# Reshaping a minibinder against an Azospirillum thioesterase

The target is a thioesterase from Azospirillum sp. TSA6c.

Target sequence: MKLSAQETMAELIRFPWEPELQDARDLTPFVARIEKLEDLCGIRIGGISAHLDSVTADGLHFVKMMAEVTGLAGLGQVLDASVTVQCVAYDAAGRIVGVADEMLWQSGFRGMHALSVNLFCQAKPERFVIFPRK

Starting binder: SPKHEIYPLTVTVPRIPEPRRLTVRNRGRRFVVDVDLISAEPDGLVVRVTLGEDPEFELVRAAVKPHAEGDNVVIRITVALRRRRRRR

The predicted pose of the binder on its target:
């Protein structure tokens, strides 16, 4: 059956033994945290990696980011409330060019969560901040 | 003003491999989303997502992120749209 004129999208979950795809640009060194907000939300955001996945002809930059979220409470096993993790991208002039949110549900948290962020930037991003908020 | 309108969408479907059509709203915009859950195996989740075409905007880029949540599959879809400008 043929689909309409709209593009069909599919995403395969990669098995741990598959090699990672090479990317054109590693952005990991340009990602900053706000540790005070992590403390206030009872989590730690670590293991951060980021890369430029693609740039369209009209300048939309697609950034993929991965992180590991762990709980700070006692044994690090629970969240005391659902938490939004936000990532903000800035251009060279300090203007915001992209924002992405990911929700961490209290009921689904089991001490660690592998976080994946897809960030569309309206212009070339030079710096990123990732932080939680309630 | 931004050149692109970015919409994060979330749809939830049962963990059953069959096609579904869903309507999702974000910021007053309605999206018709066709989800084809081709494989629902625990380590082989495969989805196909189709968005309806609109004469007022075009799809520039999309990202689809499925994950299993109990008896459901939660699919996060981010779309970047550009409004077609019609000068008069």
């Amino acid at each position: 059956m043929k689909l309409s004129a709209q593009e069909t999208m599919a995403e395969l979950i990669r098995f741990p033994w598959e090699p990672e795809l090479q990317d054109a640009r590693d952005l990991t060194p340009f990602v900053a945290r706000i540790e005070k907000l992590e403390d206030l939300c009872g989590i730690r955001i670590g293991g951060i990696s980021a890369h430029l996945d693609s740039v369209t002809a009209d300048g939309l930059h697609f950034v993929k980011m991965m992180a590991e979220v762990t709980g700070l409470a006692g044994l690090g096993q629970v969240l005391d409330a659902s938490v939004t993790v936000q990532c903000v991208a800035y251009d060279a002039a300090g203007r915001i060019v992209g924002v992405a949110d990911e929700m961490l549900w209290q009921s689904g948290f089991r001490g660690m969560h592998a976080l994946s962020v897809n960030l569309f930037c309206q212009a070339k991003p030079e710096r990123f901040v990732i932080f939680p908020r309630k | 003003s931004p050149k692109h309108e970015i919409y994060p969408l979330t749809v939830t479907v049962p963990r059953i491999p069959e096609p579904r059509r869903l309507t999702v709203r974000n910021r007053g915009r309605r999206f018709v989303v066709d989800v084809d859950l081709i494989s629902a195996e625990p380590d082989g989740l495969v989805v196909r997502v189709t968005l309806g075409e609109d004469p007022e905007f075009e799809l520039v880029r999309a990202a689809v992120k499925p994950h299993a949540e109990g008896d459901n599959v939660v699919i996060r879809i981010t779309v970047a749209l550009r409004r077609r400008r019609r000068r008069r």

Every structure and binding effect here is a computer prediction, not a measurement.

## The binder's sheet and neighboring loops

Round 1 swaps D to N at position 43 of the binder, a loop site with no lasting target contact. The swap is predicted to be neutral, so the starting binder remains the parent sequence. N43 also stays clear of the target, suggesting that this charge matters little.

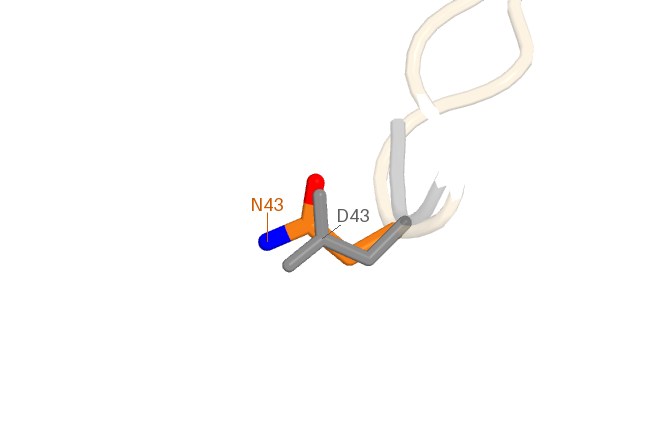
D to N at position 43, with the old side chain gray and the new one orange; target residues, blue in other close-ups, are too distant to appear. Throughout, dashed lines are the polar contacts of just the one model drawn; the text follows the consensus of the predictions, so the two can differ.

Round 2 pairs D to M at position 43 with V to L at position 46, neither an interface site. Predicted binding is weaker, and no reliable binding mode emerges. Contacts do not explain the loss.

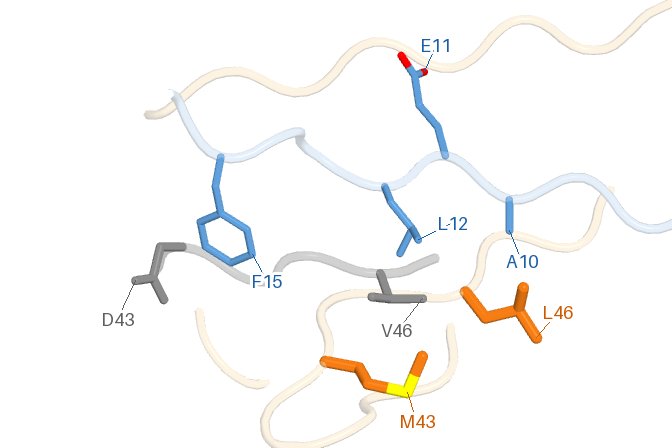
The swaps to M43 and L46, with target A10, E11, L12 and F15.

Round 3 swaps I to L at position 6, a strand residue resting against target F120. Predicted affinity is lower, and the binder's placement becomes uncertain. Since the two residues are the same size, isoleucine's branching near the backbone may better suit the strand or the aromatic ring.

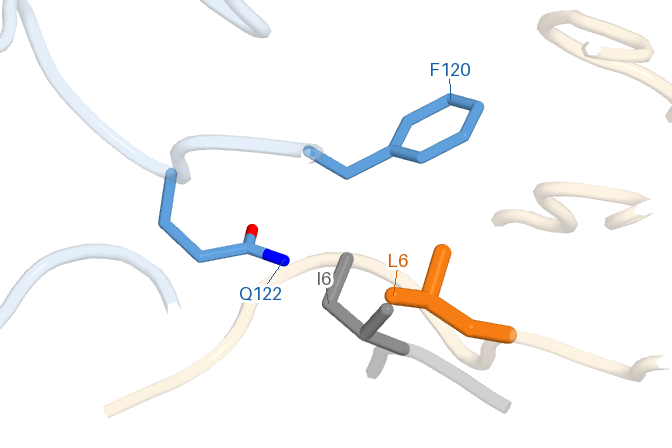
I to L at position 6, with target F120 and Q122.

Round 4 combines L to M at position 51, D to E at position 54 and V to T at position 60. Only V60 reaches the target, grazing its T56, D58 and L60. The set is predicted to impair binding. No dependable complex is modelled; added polarity near target L60 is one possible cause.

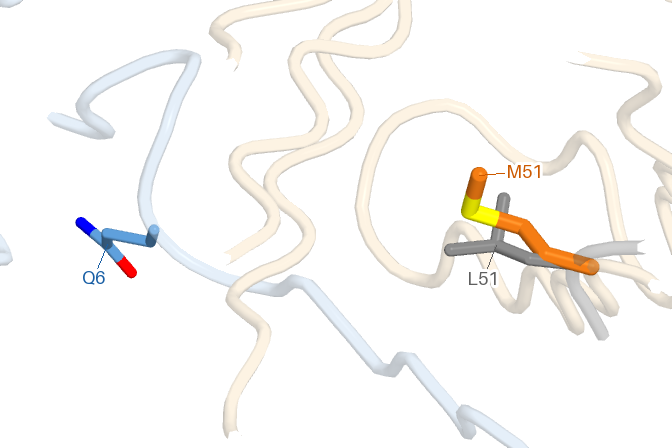
L to M at position 51, with target Q6.

Round 5 tries V to L at position 49, which lacks a stable contact, and V to D at position 60, the valine grazing the target. Together they are predicted to be deleterious. The docking is unresolved, but an aspartate could repel target D58.

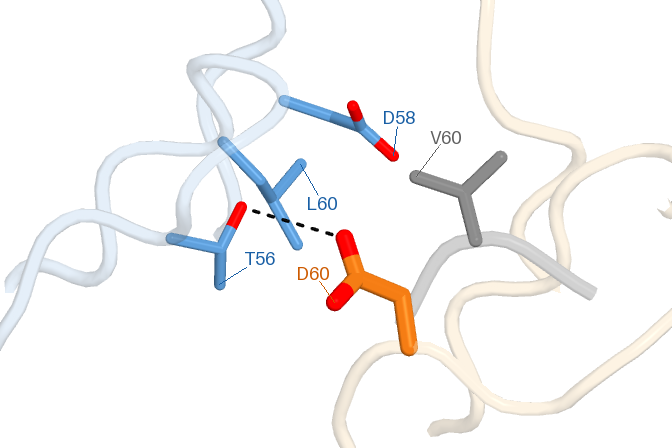
V to D at position 60, with target T56, D58 and L60.

Round 6 swaps L to Q at position 51, which does not engage the target. Predicted affinity is essentially unchanged, and the swap is not kept. The binder shifts and its K65 meets target N118, while Q51 stays unengaged, which may explain the tolerance.

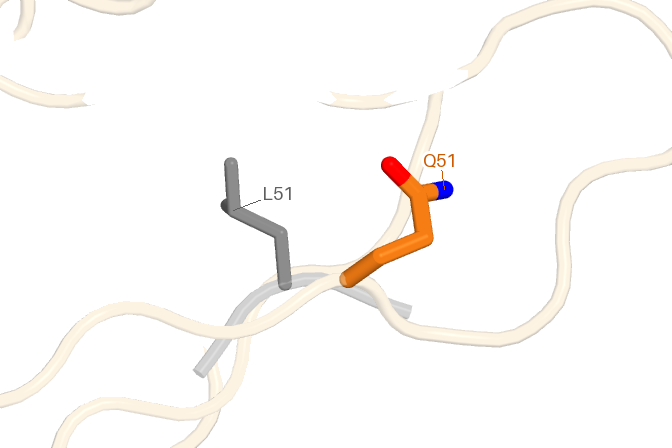
L to Q at position 51, with no target residue in range.

## Strands facing target F62, E102 and F120

Round 7 swaps A to K at position 63, where alanine nestles against target F62 and N118. This is predicted to destabilize the complex, leaving no trustworthy arrangement. A long, charged side chain probably fits poorly against this partly aromatic surface.

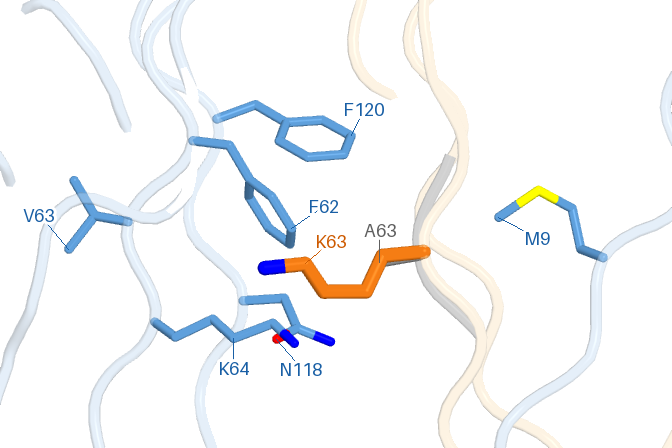
A to K at position 63, with target F62, K64, N118 and F120.

Round 8 makes three swaps: K to E at position 65, R to H at position 76 and R to H at position 82. Binder K65 and R76 form salt bridges with target E102, and binder R82 with target D58. Predicted binding is weaker. The new contacts are uncertain, but removing positive charges that face acidic residues is a plausible cause.

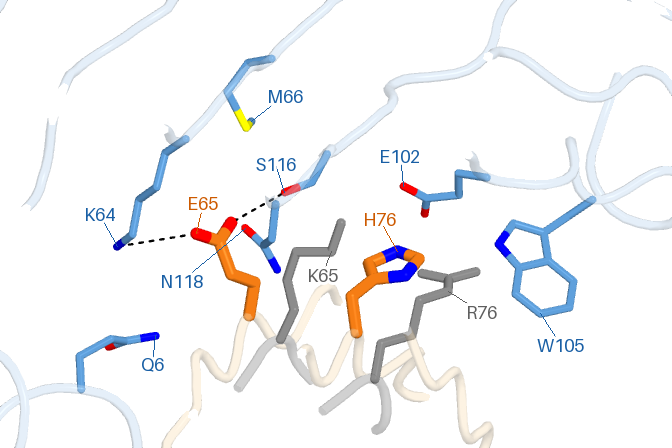
The swaps to E65 and H76, with target E102, W105, S116 and N118.

Round 9 joins I to F at position 6, G to A at position 52 and K to F at position 65. In the parent sequence, I6 touches target F120, G52 is free, and K65 bonds to target E102 and the backbone of target S116. The trio is predicted to be deleterious and cannot be placed reliably. Phenylalanine can make neither of lysine's polar interactions, which may contribute.

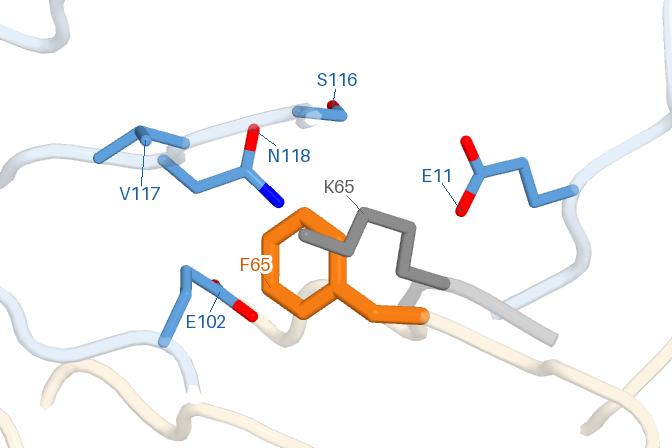
K to F at position 65, with target E102, S116 and N118.

Round 10 brings D to E at position 43, V to T at position 47 and A to N at position 80. Of these, only A80 has a partner, target F120. Predicted affinity is lower, with no settled binding mode. Asparagine may be too polar beside that ring, though its effect is not isolated.

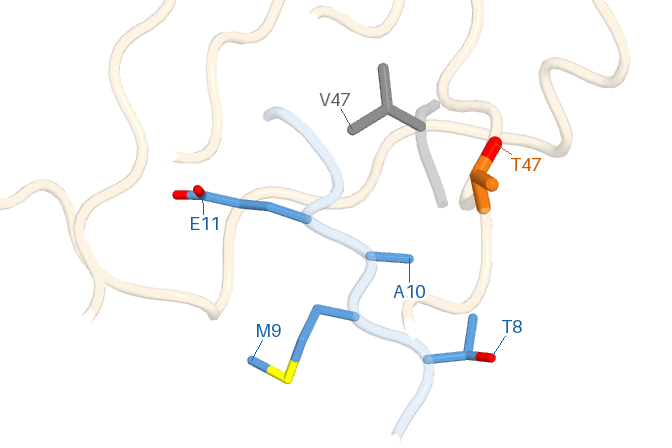
V to T at position 47, with target T8, M9, A10 and E11.

Round 11 revisits G to A at position 52, off the interface, and K to E at position 65, the partner of target E102. The pair is predicted to impair binding, and the geometry is uncertain. Charge repulsion is a likely factor, although the loop may also need glycine's flexibility.

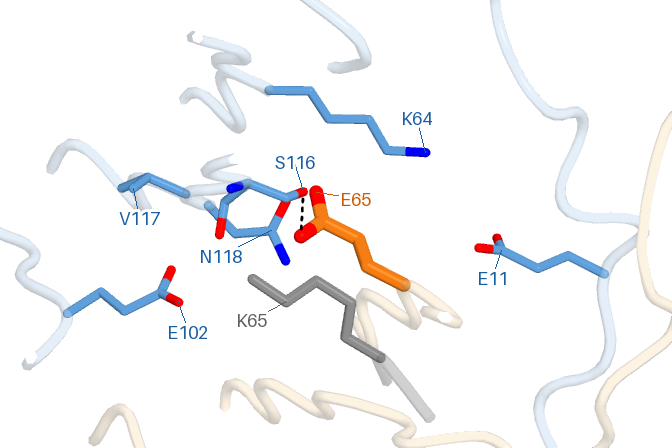
K to E at position 65, with target K64, E102, S116 and N118.

Round 12 swaps E to D at position 53, A to V at position 62 and V to P at position 64. Only A62 approaches the target, brushing its F120. Predicted binding is weaker, so the starting binder is still the parent sequence. No clear docking emerges, perhaps because proline lacks the backbone NH used in strand pairing.

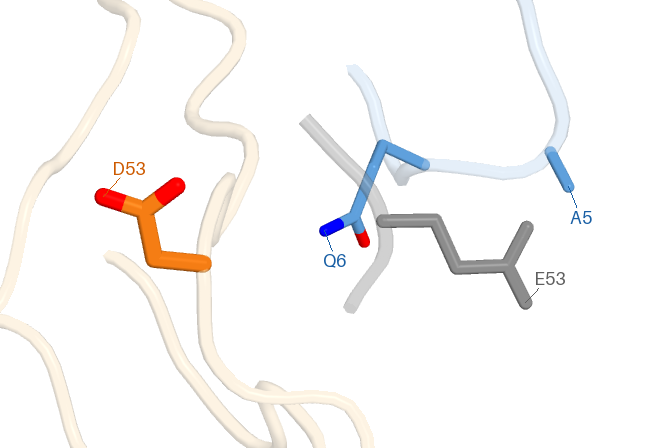
E to D at position 53, with target A5 and Q6.

## The binder's N-terminal loop and the interface rim

Round 13 couples H to F at position 4 with T to N at position 78. Binder H4 hydrogen-bonds to target D58 and Q122 and leans on target L60, while binder T78 touches target F120. Predicted binding is much stronger, and this variant becomes the parent sequence.

In the shifted complex, F4 lies against target D58, G59, L60 and Q122, keeping the backbone hydrogen bond to the last. N78 still touches target F120 and adds a hydrogen bond to the backbone of target N118. Binder K3 and V60 also gain contacts. Better nonpolar packing, the new hydrogen bond or both could be responsible.

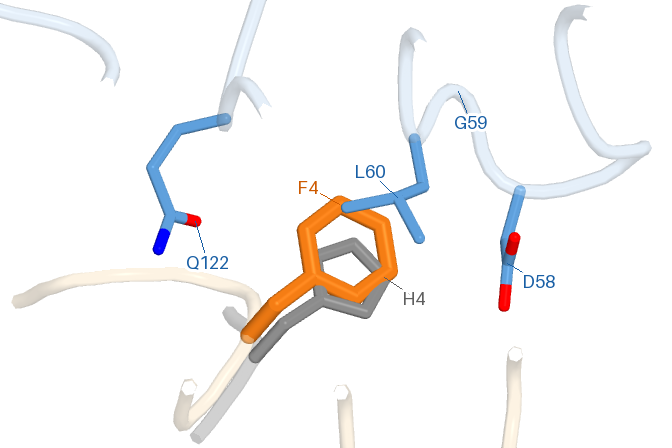
H to F at position 4, with target D58, G59, L60 and Q122.

Round 14 swaps R to Y at position 20, a strand site outside the interface. Predicted affinity is far lower. Y20 has no target partner either, yet the binder moves and its K3, N78 and A80 lose interactions. The effect seems indirect, and local contacts do not explain it.

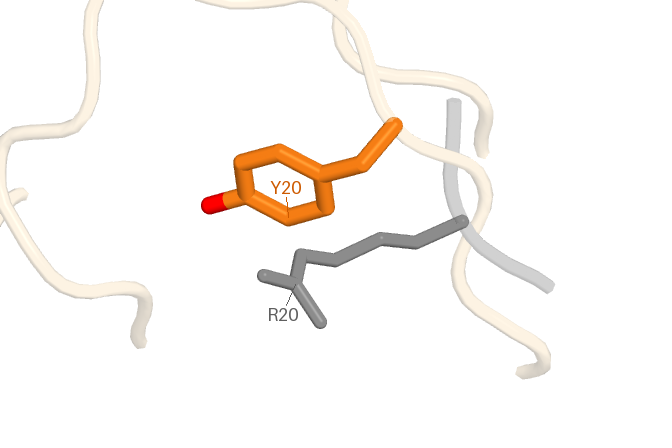
R to Y at position 20, with no target residue nearby.

Round 15 tests K to S at position 3 and E to I at position 69. Binder K3 holds target D58 and Q122, whereas binder E69 only skims target W105. The pair is predicted to be strongly deleterious. Binder I69 and V74 now lie against target W105, but S3 lets go of the target, suggesting that the new packing cannot replace the loop's grip.

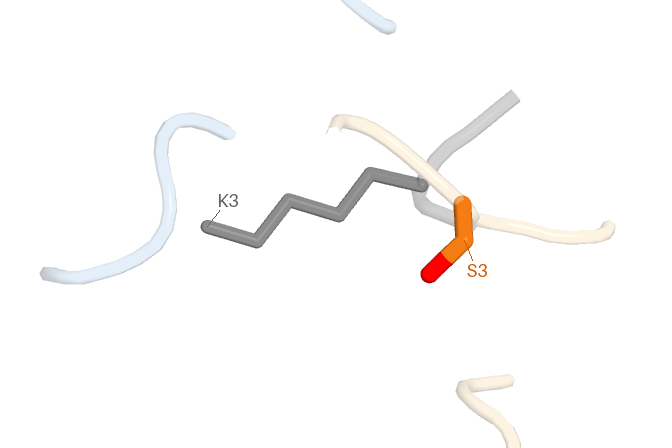
K to S at position 3, with no target residue close enough to show.

Round 16 swaps F to W at position 4, the ring lying against target D58, G59, L60 and Q122. This is predicted to destabilize the complex greatly. W4 keeps those neighbors and adds a hydrogen bond to target D58, but binder K3, K65 and A80 lose interactions. The larger ring probably nudges the whole binder out of register.

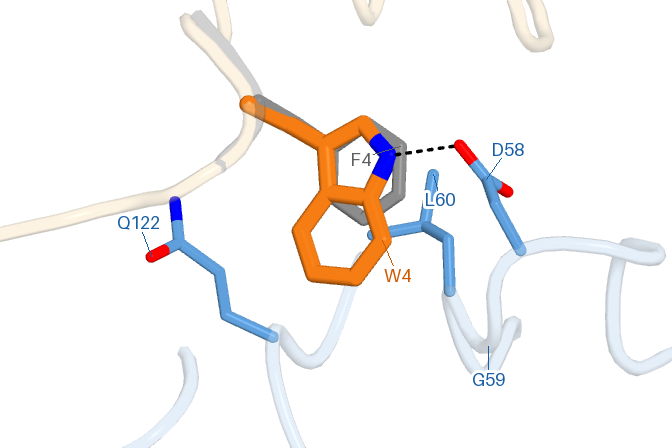
F to W at position 4, with target D58, G59, L60 and Q122.

## Around target F62 and D58

Round 17 swaps R to M at position 61, where arginine forms a salt bridge with target D53 and lies across target L60, F62 and F120. The swap is predicted to improve binding and enters the parent sequence. M61 keeps the nonpolar contacts without the salt bridge, so this hydrophobic patch seems to prefer an uncharged chain.

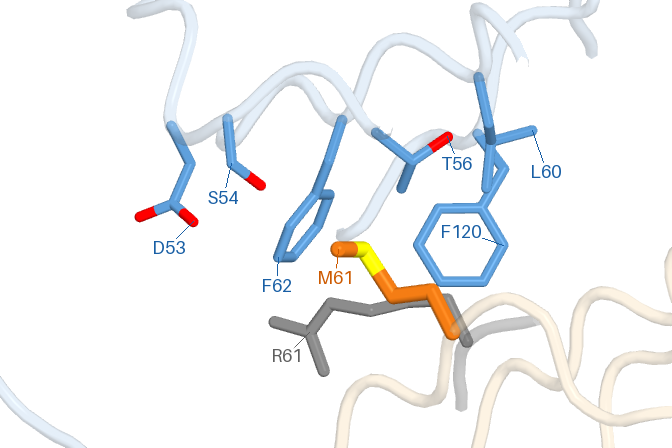
R to M at position 61, with target D53, L60, F62 and F120.

Round 18 combines G to N at position 44, F to L at position 57 and A to V at position 63. Only A63 contacts the target, at its F62, N118 and F120. Predicted affinity is higher, and all three swaps carry forward.

V63 keeps the same partners, while N44 and L57 have none. The binder shifts, its K65 and H67 hydrogen-bond to target N118 and S107 respectively, and its N78 loses the bond to the target backbone. Valine may fill space without lysine's length or charge, but the credit cannot be assigned to one swap.

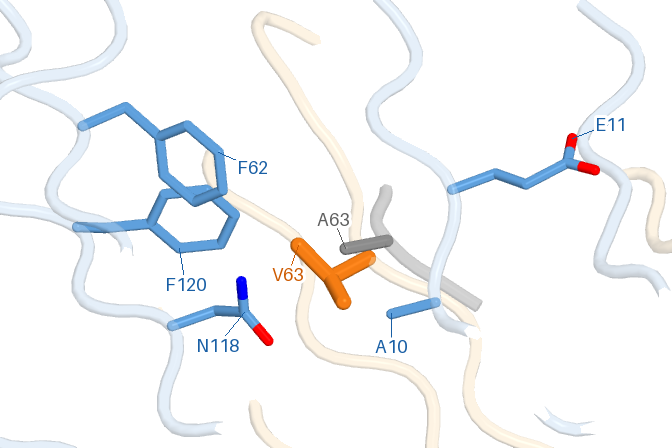
A to V at position 63, with target F62, N118 and F120.

Round 19 pairs V to L at position 47 with R to Y at position 82. V47 now shares a backbone hydrogen bond with target A5, and R82 forms a salt bridge with target D58. Predicted binding is much weaker, so neither swap is kept. L47 loses its contact, and Y82 touches target D58 without pairing charges; either loss could matter.

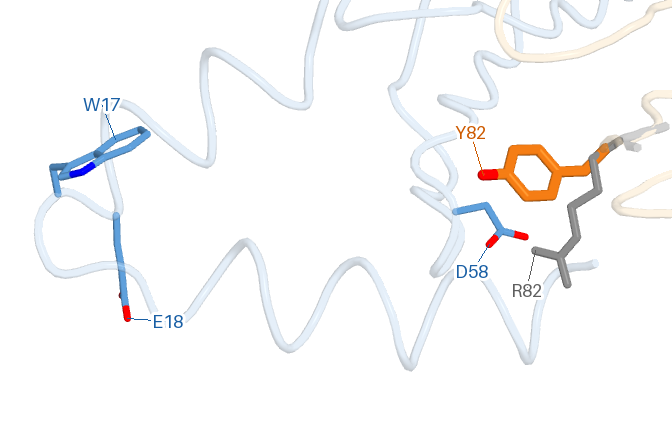
R to Y at position 82, with target W17, E18 and D58.

## The interface as a whole

The best design comes from round 18 and carries F4, N44, L57, M61, V63 and N78. Its predicted binding is far stronger than the starting binder's, and its interface is modelled with confidence.

Final binder: SPKFEIYPLTVTVPRIPEPRRLTVRNRGRRFVVDVDLISAEPDNLVVRVTLGEDPELELVMAVVKPHAEGDNVVIRINVALRRRRRRR

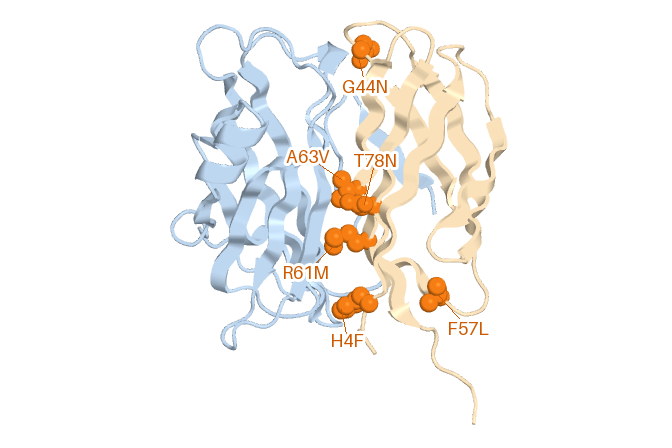
The final complex, with the target pale blue, the binder pale orange and the changed side chains as orange spheres.

The predictions favor uncharged side chains of modest size over target F62 and F120, supplied by binder I6, M61, V63, N78 and A80. Beside target D58 and Q122, they favor lysine at position 3 and phenylalanine at position 4. Positive charges flank the nonpolar center, with binder K65 and R76 facing target E102 and binder R82 facing target D58. Binder V47 and V49 add backbone pairing with target A5 and L3.

Among single swaps, the predictions argue against tryptophan at position 4, leucine at 6, tyrosine at 20 and lysine at 63. With less certainty, because the swaps come in groups, they also discourage polar residues at positions 60 and 80, proline at 64, and removing the positive charges that face the target's acidic residues.